The target is the transcription regulator PadR N-terminal domain-containing protein from Actinomycetes.

Target sequence: MGDEQDRILTNLRKGVLEFCVLSALTSGPGYGRNLAQVLGERGLLASEGTLYPLLSRLRDAGLVDTELTNPADGRQRRYYTLTSAGHTRLAAFRAAWAPFRNTVDDLLETP

Starting minibinder: EEEEEEEEEEEEELREYIREEFREFLRAFEDNGFSFREDWEEIIDGLRDFLYDFSEDADRKVDKIFDEVLDEILKELEEEEEKQ

Here is the predicted structure of the unmutated complex.
């Protein structure tokens, strides 16, 4: 019962998670734990560790940049920032998402 | 002597935990289109970032054991590639 719903949610997340990460970064630089917390609170992550391969893919695609910084507690952290290409890709997703979402909702909510 | 045995058991448990996390991380990276042969540095950086982000206590034992486990796994993977 729960396994089937988890599998469905996993597939749904795969289609949108990239853009949720990009959107979270529009507010400023973030690091993996911060992003995992923001996304996890919203039910967008099944596991925190799965975020890191996605972040690597976004970096390789030029959609985010990274920087290693020392936080106040002295431990190094990798911060992610949205690039110009990342902003453009997010804008394209936003333009496509609303009509797509409305179409799906319309079909699913038809009495 | 009893304390020494407990520390060795704790280190071995941590070592196994890190090995299990690395194997899961490798599978997750491969599922995202990465391969060890071309992307191993990025995979390892991602695992290090994950462990550092979620290991809030700056435990030097964790850092040391991570490096040792990483060296072990890299040697194993290099040996497998040389046979192919």
């Amino acid at each position: 019962m729960g396994d089937e719903q988890d599998r469905i949610l996993t597939n749904l997340r795969k289609g949108v998670l990239e853009f949720c990460v990009l959107s979270a970064l529009t507010s400023g630089p973030g690091y993996g734990r911060n992003l995992a917390q923001v996304l996890g609170e919203r039910g967008l992550l099944a596991s925190e560790g799965t975020l890191y391969p996605l972040l690597s893919r976004l970096r390789d695609a030029g959609l985010v940049d990274t920087e290693l910084t020392n936080p106040a507690d002295g431990r190094q952290r990798r911060y992610y920032t949205l690039t110009s290409a990342g902003h453009t890709r997010l804008a394209a997703f936003r333009a496509a998402w609303a009509p797509f979402r409305n179409t799906v909702d319309d079909l699913l909510e038809t009495p | 002597e009893e304390e020494e045995e407990e520390e060795e058991e704790e280190e071995e448990e941590l070592r196994e935990y890190i090995r299990e996390e690395f194997r899961e991380f490798l599978r997750a990276f491969e599922d995202n289109g990465f391969s060890f042969r071309e992307d191993w540095e990025e995979i390892i950086d991602g695992l290090r970032d994950f462990l550092y982000d979620f290991s809030e206590d700056a435990d030097r034992k964790v850092d040391k054991i991570f490096d040792e486990v990483l060296d072990e796994i890299l040697k194993e993977l290099e040996e497998e590639e040389e046979k192919q």

All structures and changes in binding described here are computed predictions, not laboratory measurements.

## Design 1: F54Y

The binder's Phe54, in helix 2, rests against the target's Arg33, Glu48 and Tyr52. What happens when F54Y adds a hydroxyl to its ring?

The modelled interface improves, and this design becomes the template, the base for further edits. Tyr54 leaves the target's Tyr52 but stays against Arg33 and Glu48, now hydrogen bonding to the latter. A ring with a polar tip probably suits these charged neighbours.

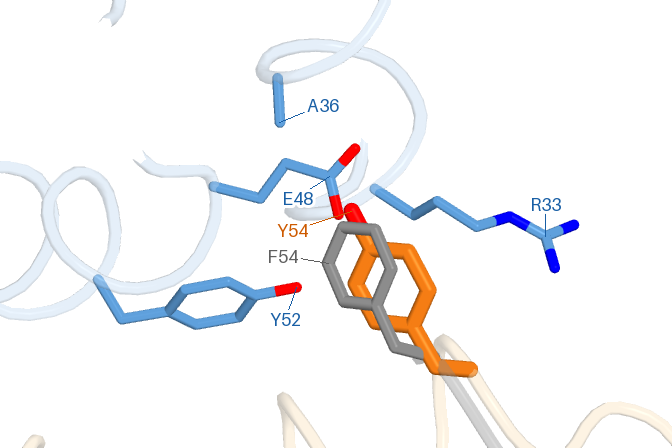
F54Y, with the old side chain in gray, the new one in orange and the target's Arg33, Ala36, Glu48 and Tyr52 in blue. Here and below, any dashes link polar atoms that lie close in one sampled model; the description keeps to bonds found in a majority of the models.

## Design 2: F34D

Phe34 sits in a binder loop, lying against the target's Ser56 and Arg57. How does F34D, a swap from aromatic to acidic, fare?

Computed binding goes down sharply, and the binder can no longer be placed reliably. Although aspartate could in principle pair with arginine, the broad surface of the ring seems to matter more.

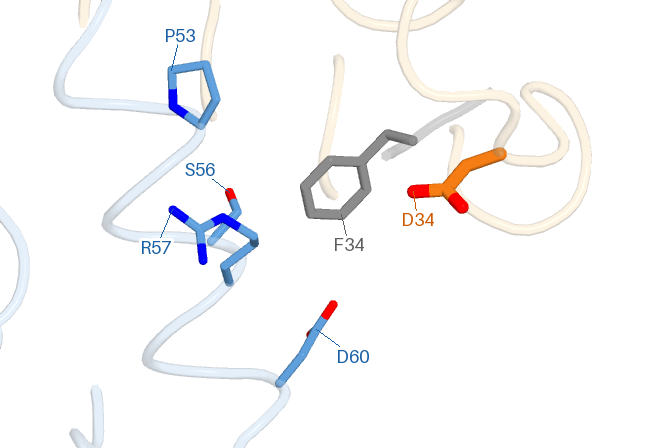
F34D, overlaid on the template's pose beside the target's Pro53, Ser56, Arg57 and Asp60.

## Design 3: G46H

Gly46, in the binder's helix 2, only grazes the target's Tyr52. What comes of giving it a side chain with G46H?

The modelled interface deteriorates badly. His46 meets the target's Tyr52 and hydrogen bonds to its Ser56, but that tyrosine loses its packing with the binder's Asp49 and its hydrogen bond to the binder's Asp53. The added bulk may push existing partners apart.

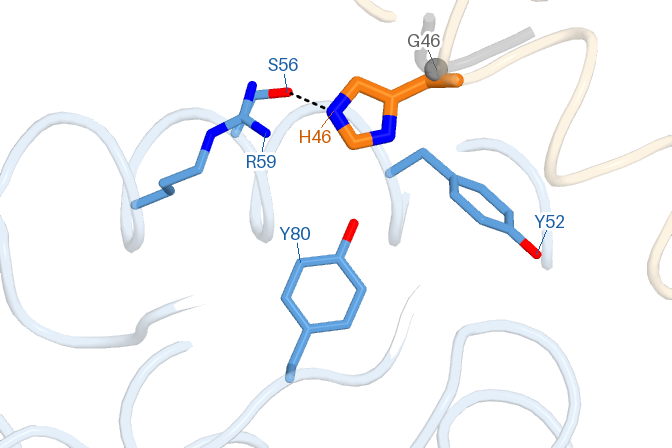
G46H among the target's Tyr52, Ser56, Arg59 and Tyr80.

## Design 4: F25I

In the binder's helix 1, Phe25 covers the target's Gly49 and Tyr52. What does F25I, smaller but still hydrophobic, do here?

Computed binding goes up, so F25I joins F54Y in the template. Ile25 keeps the target's Gly49 and trades Tyr52 for Pro53. The binder's Ala28 also reaches that proline, and its Glu21 gains hydrogen bonds to the target's Ser47 and Gly49 backbone. Helix 1 probably seats more snugly, outweighing losses that include the hydrogen bond from the binder's Tyr54.

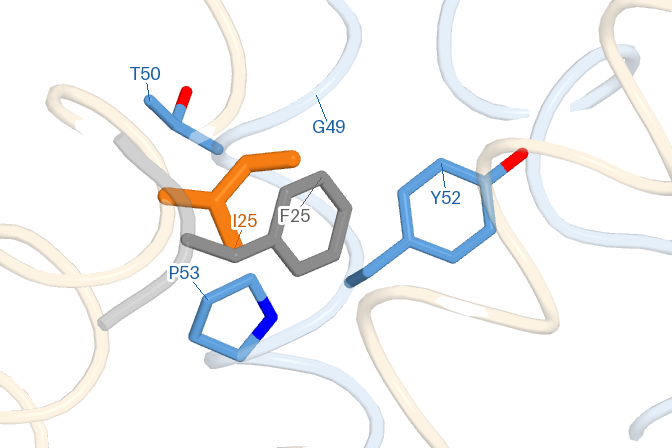
F25I facing the target's Gly49, Thr50, Tyr52 and Pro53.

## Design 5: A28S

One turn along the binder's helix, Ala28 nestles against the target's Thr50 and Pro53. Does the single oxygen added by A28S make a difference?

It does: the modelled interface deteriorates severely, leaving no dependable arrangement of the complex. A likely reason is that a hydroxyl is costly to bury where a methyl group meets a nonpolar proline ring.

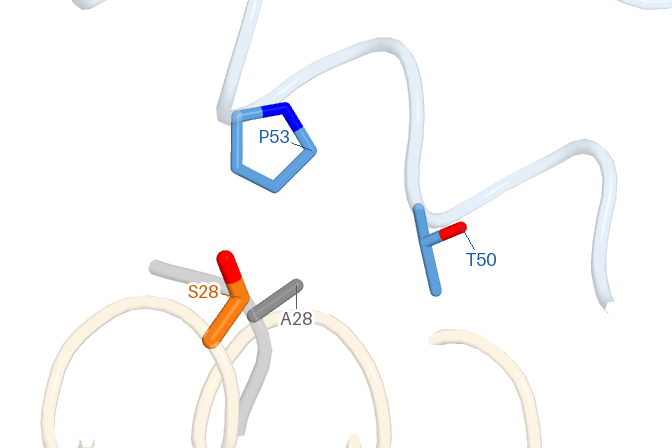
A28S, superimposed on the template's pose next to the target's Thr50 and Pro53.

## Design 6: F34L/E42R/E56Q

The binder's Phe34 touches the target's Ser56, Arg57 and Asp60. Its Glu42 meets the target's Ser56 and forms a salt bridge with Arg59, close to the like-charged Asp60, while its Glu56 pairs with the target's Arg77. What if F34L/E42R/E56Q changes all three?

Computed binding goes down steeply, with no trustworthy placement of the binder. Removing the ring, putting a positive charge near the target's Arg59 and neutralizing an acid could each contribute, but this design cannot separate them.

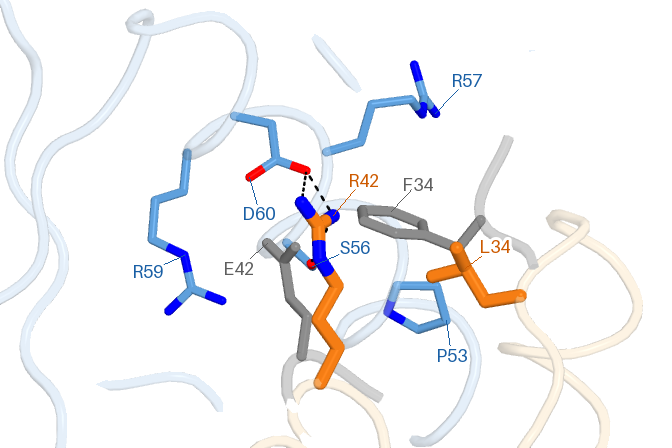
E42R and F34L with the target's Pro53, Ser56, Arg57, Arg59 and Asp60.

## Design 7: E21I

Glu21, in the binder's helix 1, hydrogen bonds to the target's Ser47 and Gly49 backbone. How does this spot take the hydrophobic edit E21I?

The modelled interface deteriorates greatly. Ile21 finds no lasting partner, and the binder's Phe34 slips off the target's Asp60. Isoleucine's side chain cannot hydrogen bond, so this template probably loses a polar anchor.

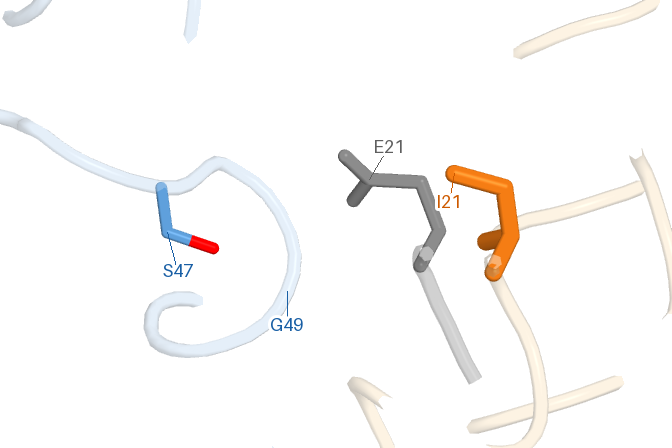
E21I near the target's Ser47 and Gly49.

## Design 8: E56A

The binder's Glu56, in helix 2, lies along the target's Arg77 in a salt bridge. What follows when E56A trims it to a methyl group?

Computed binding holds about level, and the template stays as it is. Ala56 merely brushes the target's Arg75 and Arg77. The salt bridge appears dispensable, which hints that E56Q was not the main problem in design 6.

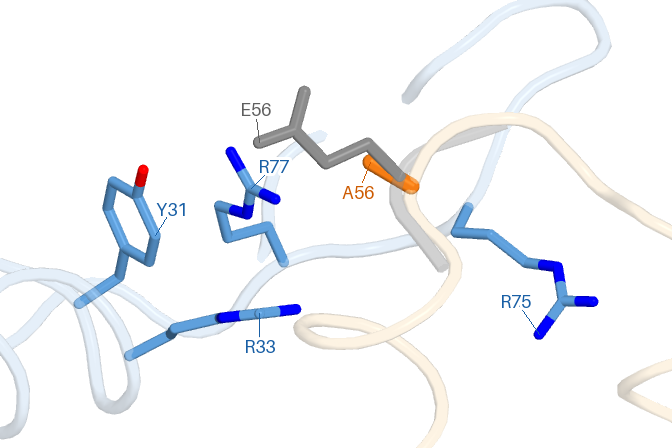
E56A with the target's Tyr31, Arg33, Arg75 and Arg77.

## Design 9: G46H alongside Ile25

The binder's Gly46 still makes only glancing contact with the target's Tyr52. How does G46H play out now that the template carries Ile25?

The modelled interface deteriorates, though less drastically than before. His46 again touches the target's Tyr52 and hydrogen bonds to its Ser56. This time the binder's Glu21 loses its hydrogen bonds and its Ile25 leaves the target's Pro53. In both settings, histidine seems to make room by disturbing other contacts.

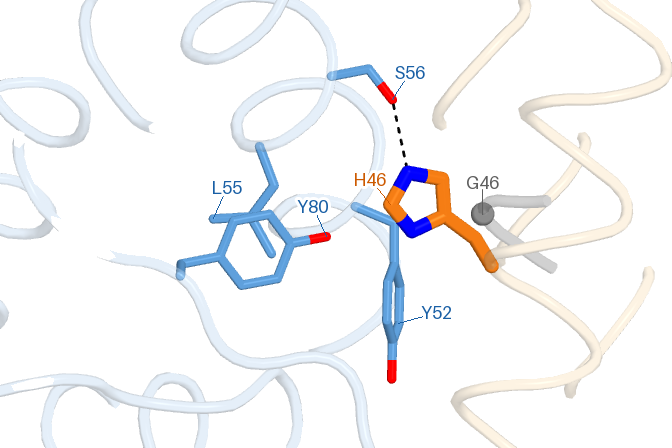
G46H beside the target's Tyr52, Leu55, Ser56 and Tyr80.

## Design 10: D59N

Asp59, in a binder loop, is only just within reach of the target's Arg75. What is the effect of D59N, which keeps the shape and removes the charge?

Computed binding goes down a long way, and the binder's position becomes uncertain. So faint a contact does not explain this. The aspartate may support the loop or attract the target's arginines from a distance.

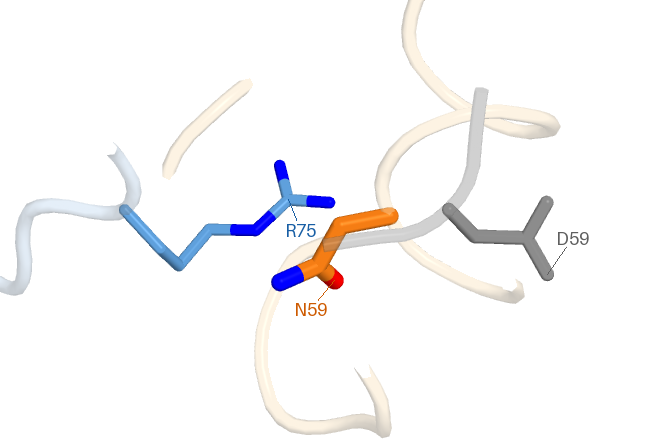
D59N, laid onto the template's pose near the target's Arg75.

## Design 11: F29D

Phe29, in the binder's helix 1, leans on the target's Pro53. What happens when F29D puts a carboxylate there?

The modelled interface deteriorates dramatically, and no convincing complex emerges. Aromatic rings pack well against proline, whereas aspartate would probably have to shed water with little in return.

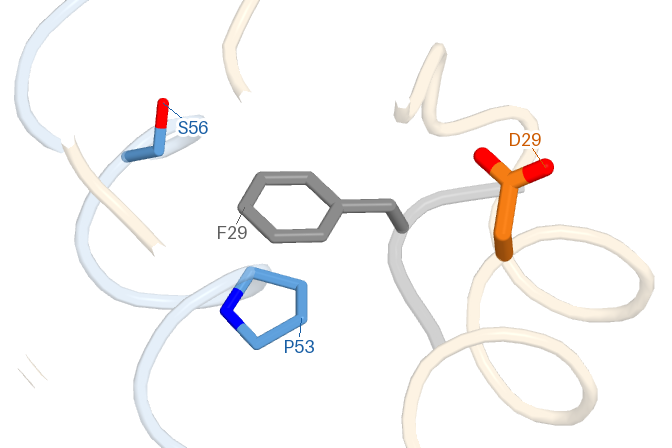
F29D opposite the target's Pro53 and Ser56.

## Design 12: Y52N

The binder's own Tyr52, in helix 2, rests on Arg75 and Gln76 in a target loop. How does the small amide introduced by Y52N compare?

Computed binding is essentially unchanged, and the template keeps its tyrosine. Asn52 touches the same target residues and hydrogen bonds to Arg75 and the Gln76 backbone. These polar links may roughly repay the lost ring surface.

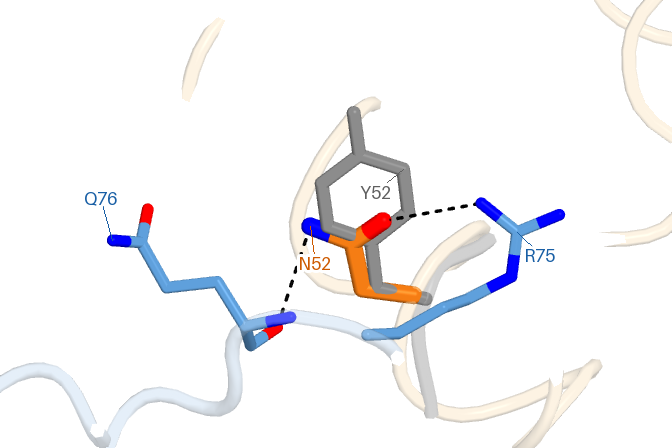
Y52N alongside the target's Arg75 and Gln76.

## Design 13: E42L

Glu42, in the binder's helix 2, has mixed company on the target: it touches Ser56 and pairs with Arg59, but sits near the negative Asp60. What does removing its charge with E42L do?

The modelled interface deteriorates sharply. Leu42 settles against the target's Asp60, giving up Ser56 and Arg59. The binder's Glu21 also loses its hydrogen bonds, and its Ile25 parts from the target's Pro53. Glutamate may help align this template despite the nearby repulsion.

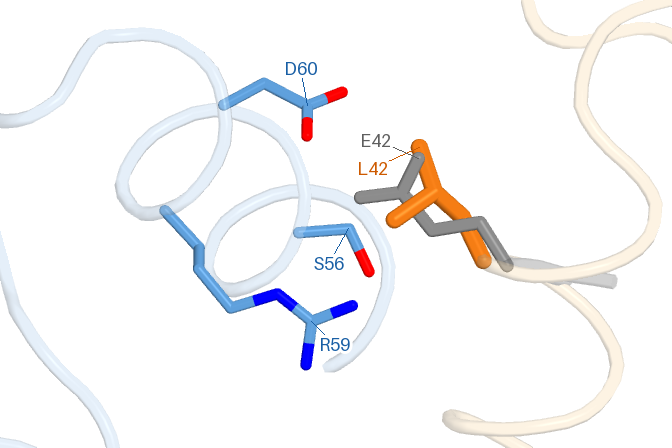
E42L with the target's Ser56, Arg59 and Asp60.

## Design 14: L51V/Y52N/D63I

The target's Arg75 is skimmed by the binder's Leu51, contacted by its Tyr52 and held in a salt bridge by its Asp63, from helix 3. That tyrosine also touches the target's Gln76. What comes of reshaping this corner with L51V/Y52N/D63I?

Computed binding goes up, and all three edits enter the template. Val51 and Ile63 hardly reach the target's Arg75, while Asn52 lies against it and hydrogen bonds to the neighbouring Gln76 backbone. New salt bridges link the binder's Asp67 to the target's Arg75 and the binder's Asp57 to the target's Arg33. In helix 1, the binder's Glu21 loses its hydrogen bonds as its Glu24 meets the target's Thr50.

Y52N alone made little difference, so the gain presumably needs at least one of the other edits, perhaps through the rearranged salt bridges.

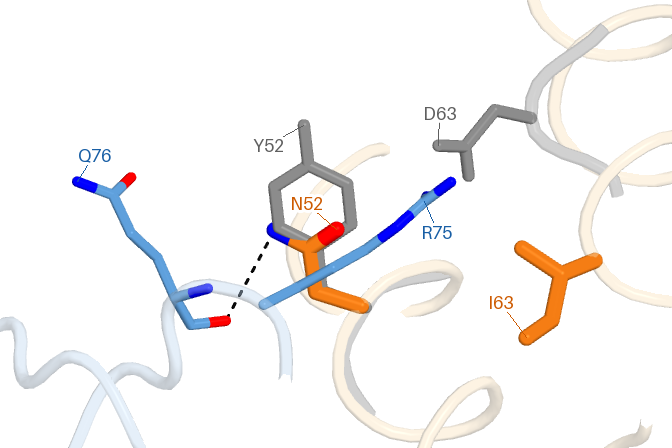
Y52N and D63I around the target's Arg75 and Gln76.

## Design 15: E24N/A28Q/D53W

The binder's Glu24 touches the target's Thr50, and its Ala28 touches both Thr50 and Pro53. Its Asp53 sits among the target's Tyr31, Arg33 and Tyr52, hydrogen bonding to Tyr52 and the Gly32 and Arg33 backbone while pairing with Arg77. How does the complex respond to E24N/A28Q/D53W?

Computed binding goes down heavily, and the prediction settles on no credible arrangement. Tryptophan probably cannot reproduce the aspartate's polar network, and glutamine may crowd the alanine's niche, but no single edit can be blamed.

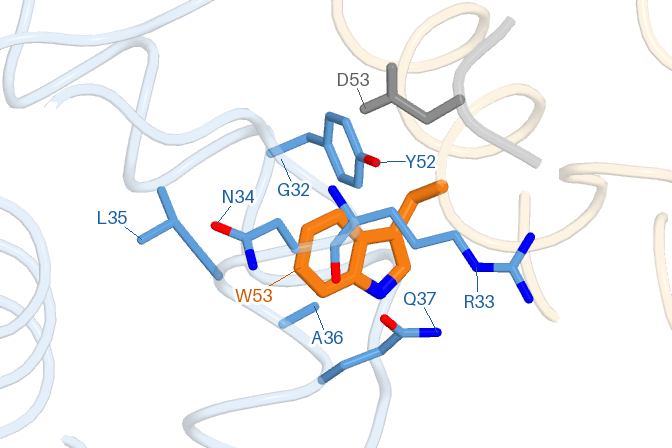
D53W, overlaid on the template's pose among target residues including Gly32, Arg33 and Tyr52.

## Design 16: L74T

Leu74, in the binder's helix 3, has no consistent contact with the target. Does L74T matter?

The modelled interface improves, and the template takes on L74T. Thr74 has no regular target partner either. Elsewhere, the binder's Tyr54 regains its hydrogen bond to the target's Glu48 and meets the target's Tyr52, while the binder's Asp45 loses its salt bridge to the target's Arg78. A subtle shift of the helices is possible, but direct contacts offer no explanation.

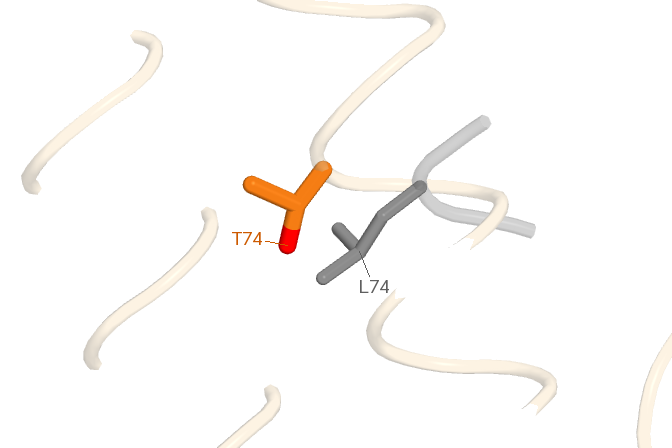
L74T, with no target residue close enough to be drawn.

## Design 17: A28S on the updated template

The binder's Ala28 still fits against the target's Thr50 and Pro53. What does A28S do in this setting?

Computed binding goes down, less steeply than in design 5, and alanine stays. Ser28 keeps the same partners, which suggests that the cost lies in its polarity.

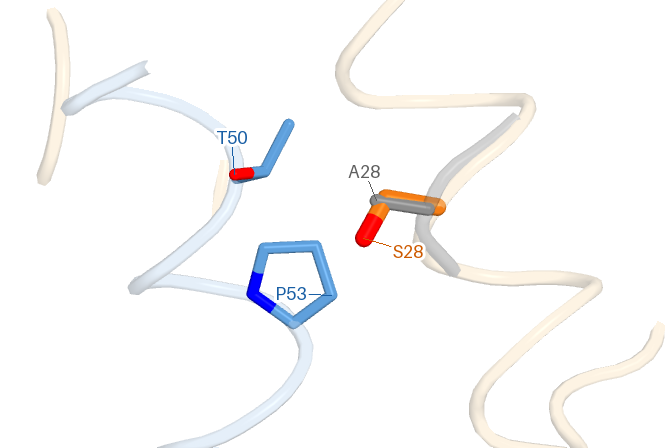
A28S against the target's Thr50 and Pro53.

## What this target wants

The best design overall is design 16, carrying F25I/L51V/Y52N/F54Y/D63I/L74T. Its interface is confidently predicted, and its computed binding is far above that of the starting minibinder.

Final sequence: EEEEEEEEEEEEELREYIREEFREILRAFEDNGFSFREDWEEIIDGLRDFVNDYSEDADRKVIKIFDEVLDEITKELEEEEEKQ

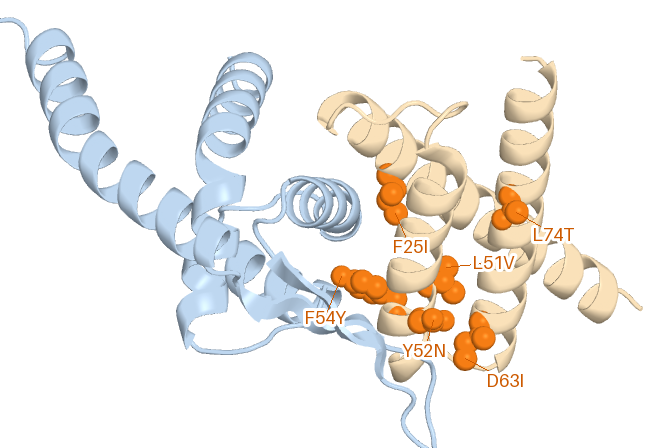
The final complex, with the target in pale blue, the binder in pale orange and side chains that differ from the start as orange spheres.

The predictions favor nonpolar side chains of well-matched size along the target helix from Gly49 to Arg57. On the binder, that means isoleucine at 25, alanine at 28 and phenylalanine at 29 and 34, with glycine preferred to histidine at 46. The binder's Phe50 shares this surface but was never edited.

Around that patch, they favor polar partners. The binder's Tyr54 hydrogen bonds to the target's Glu48, and its Asn52 to the target's Arg75 and Gln76. Its aspartates at 49, 53, 57 and 67 pair with the target's Arg78, Arg77, Arg33 and Arg75, respectively, though none of these acids was edited alone.

The predictions argue against charging the binder's positions 29 or 34 with aspartate, putting serine at 28 or replacing its Asp59 with asparagine. Hydrophobic replacements for its Glu21 and Glu42 also fare poorly, at least in a template where those residues make polar contacts. Visible contacts are an incomplete guide, however: the binder's Glu56 can give up its salt bridge at little predicted cost, while threonine at 74 improves the modelled interface from a distance.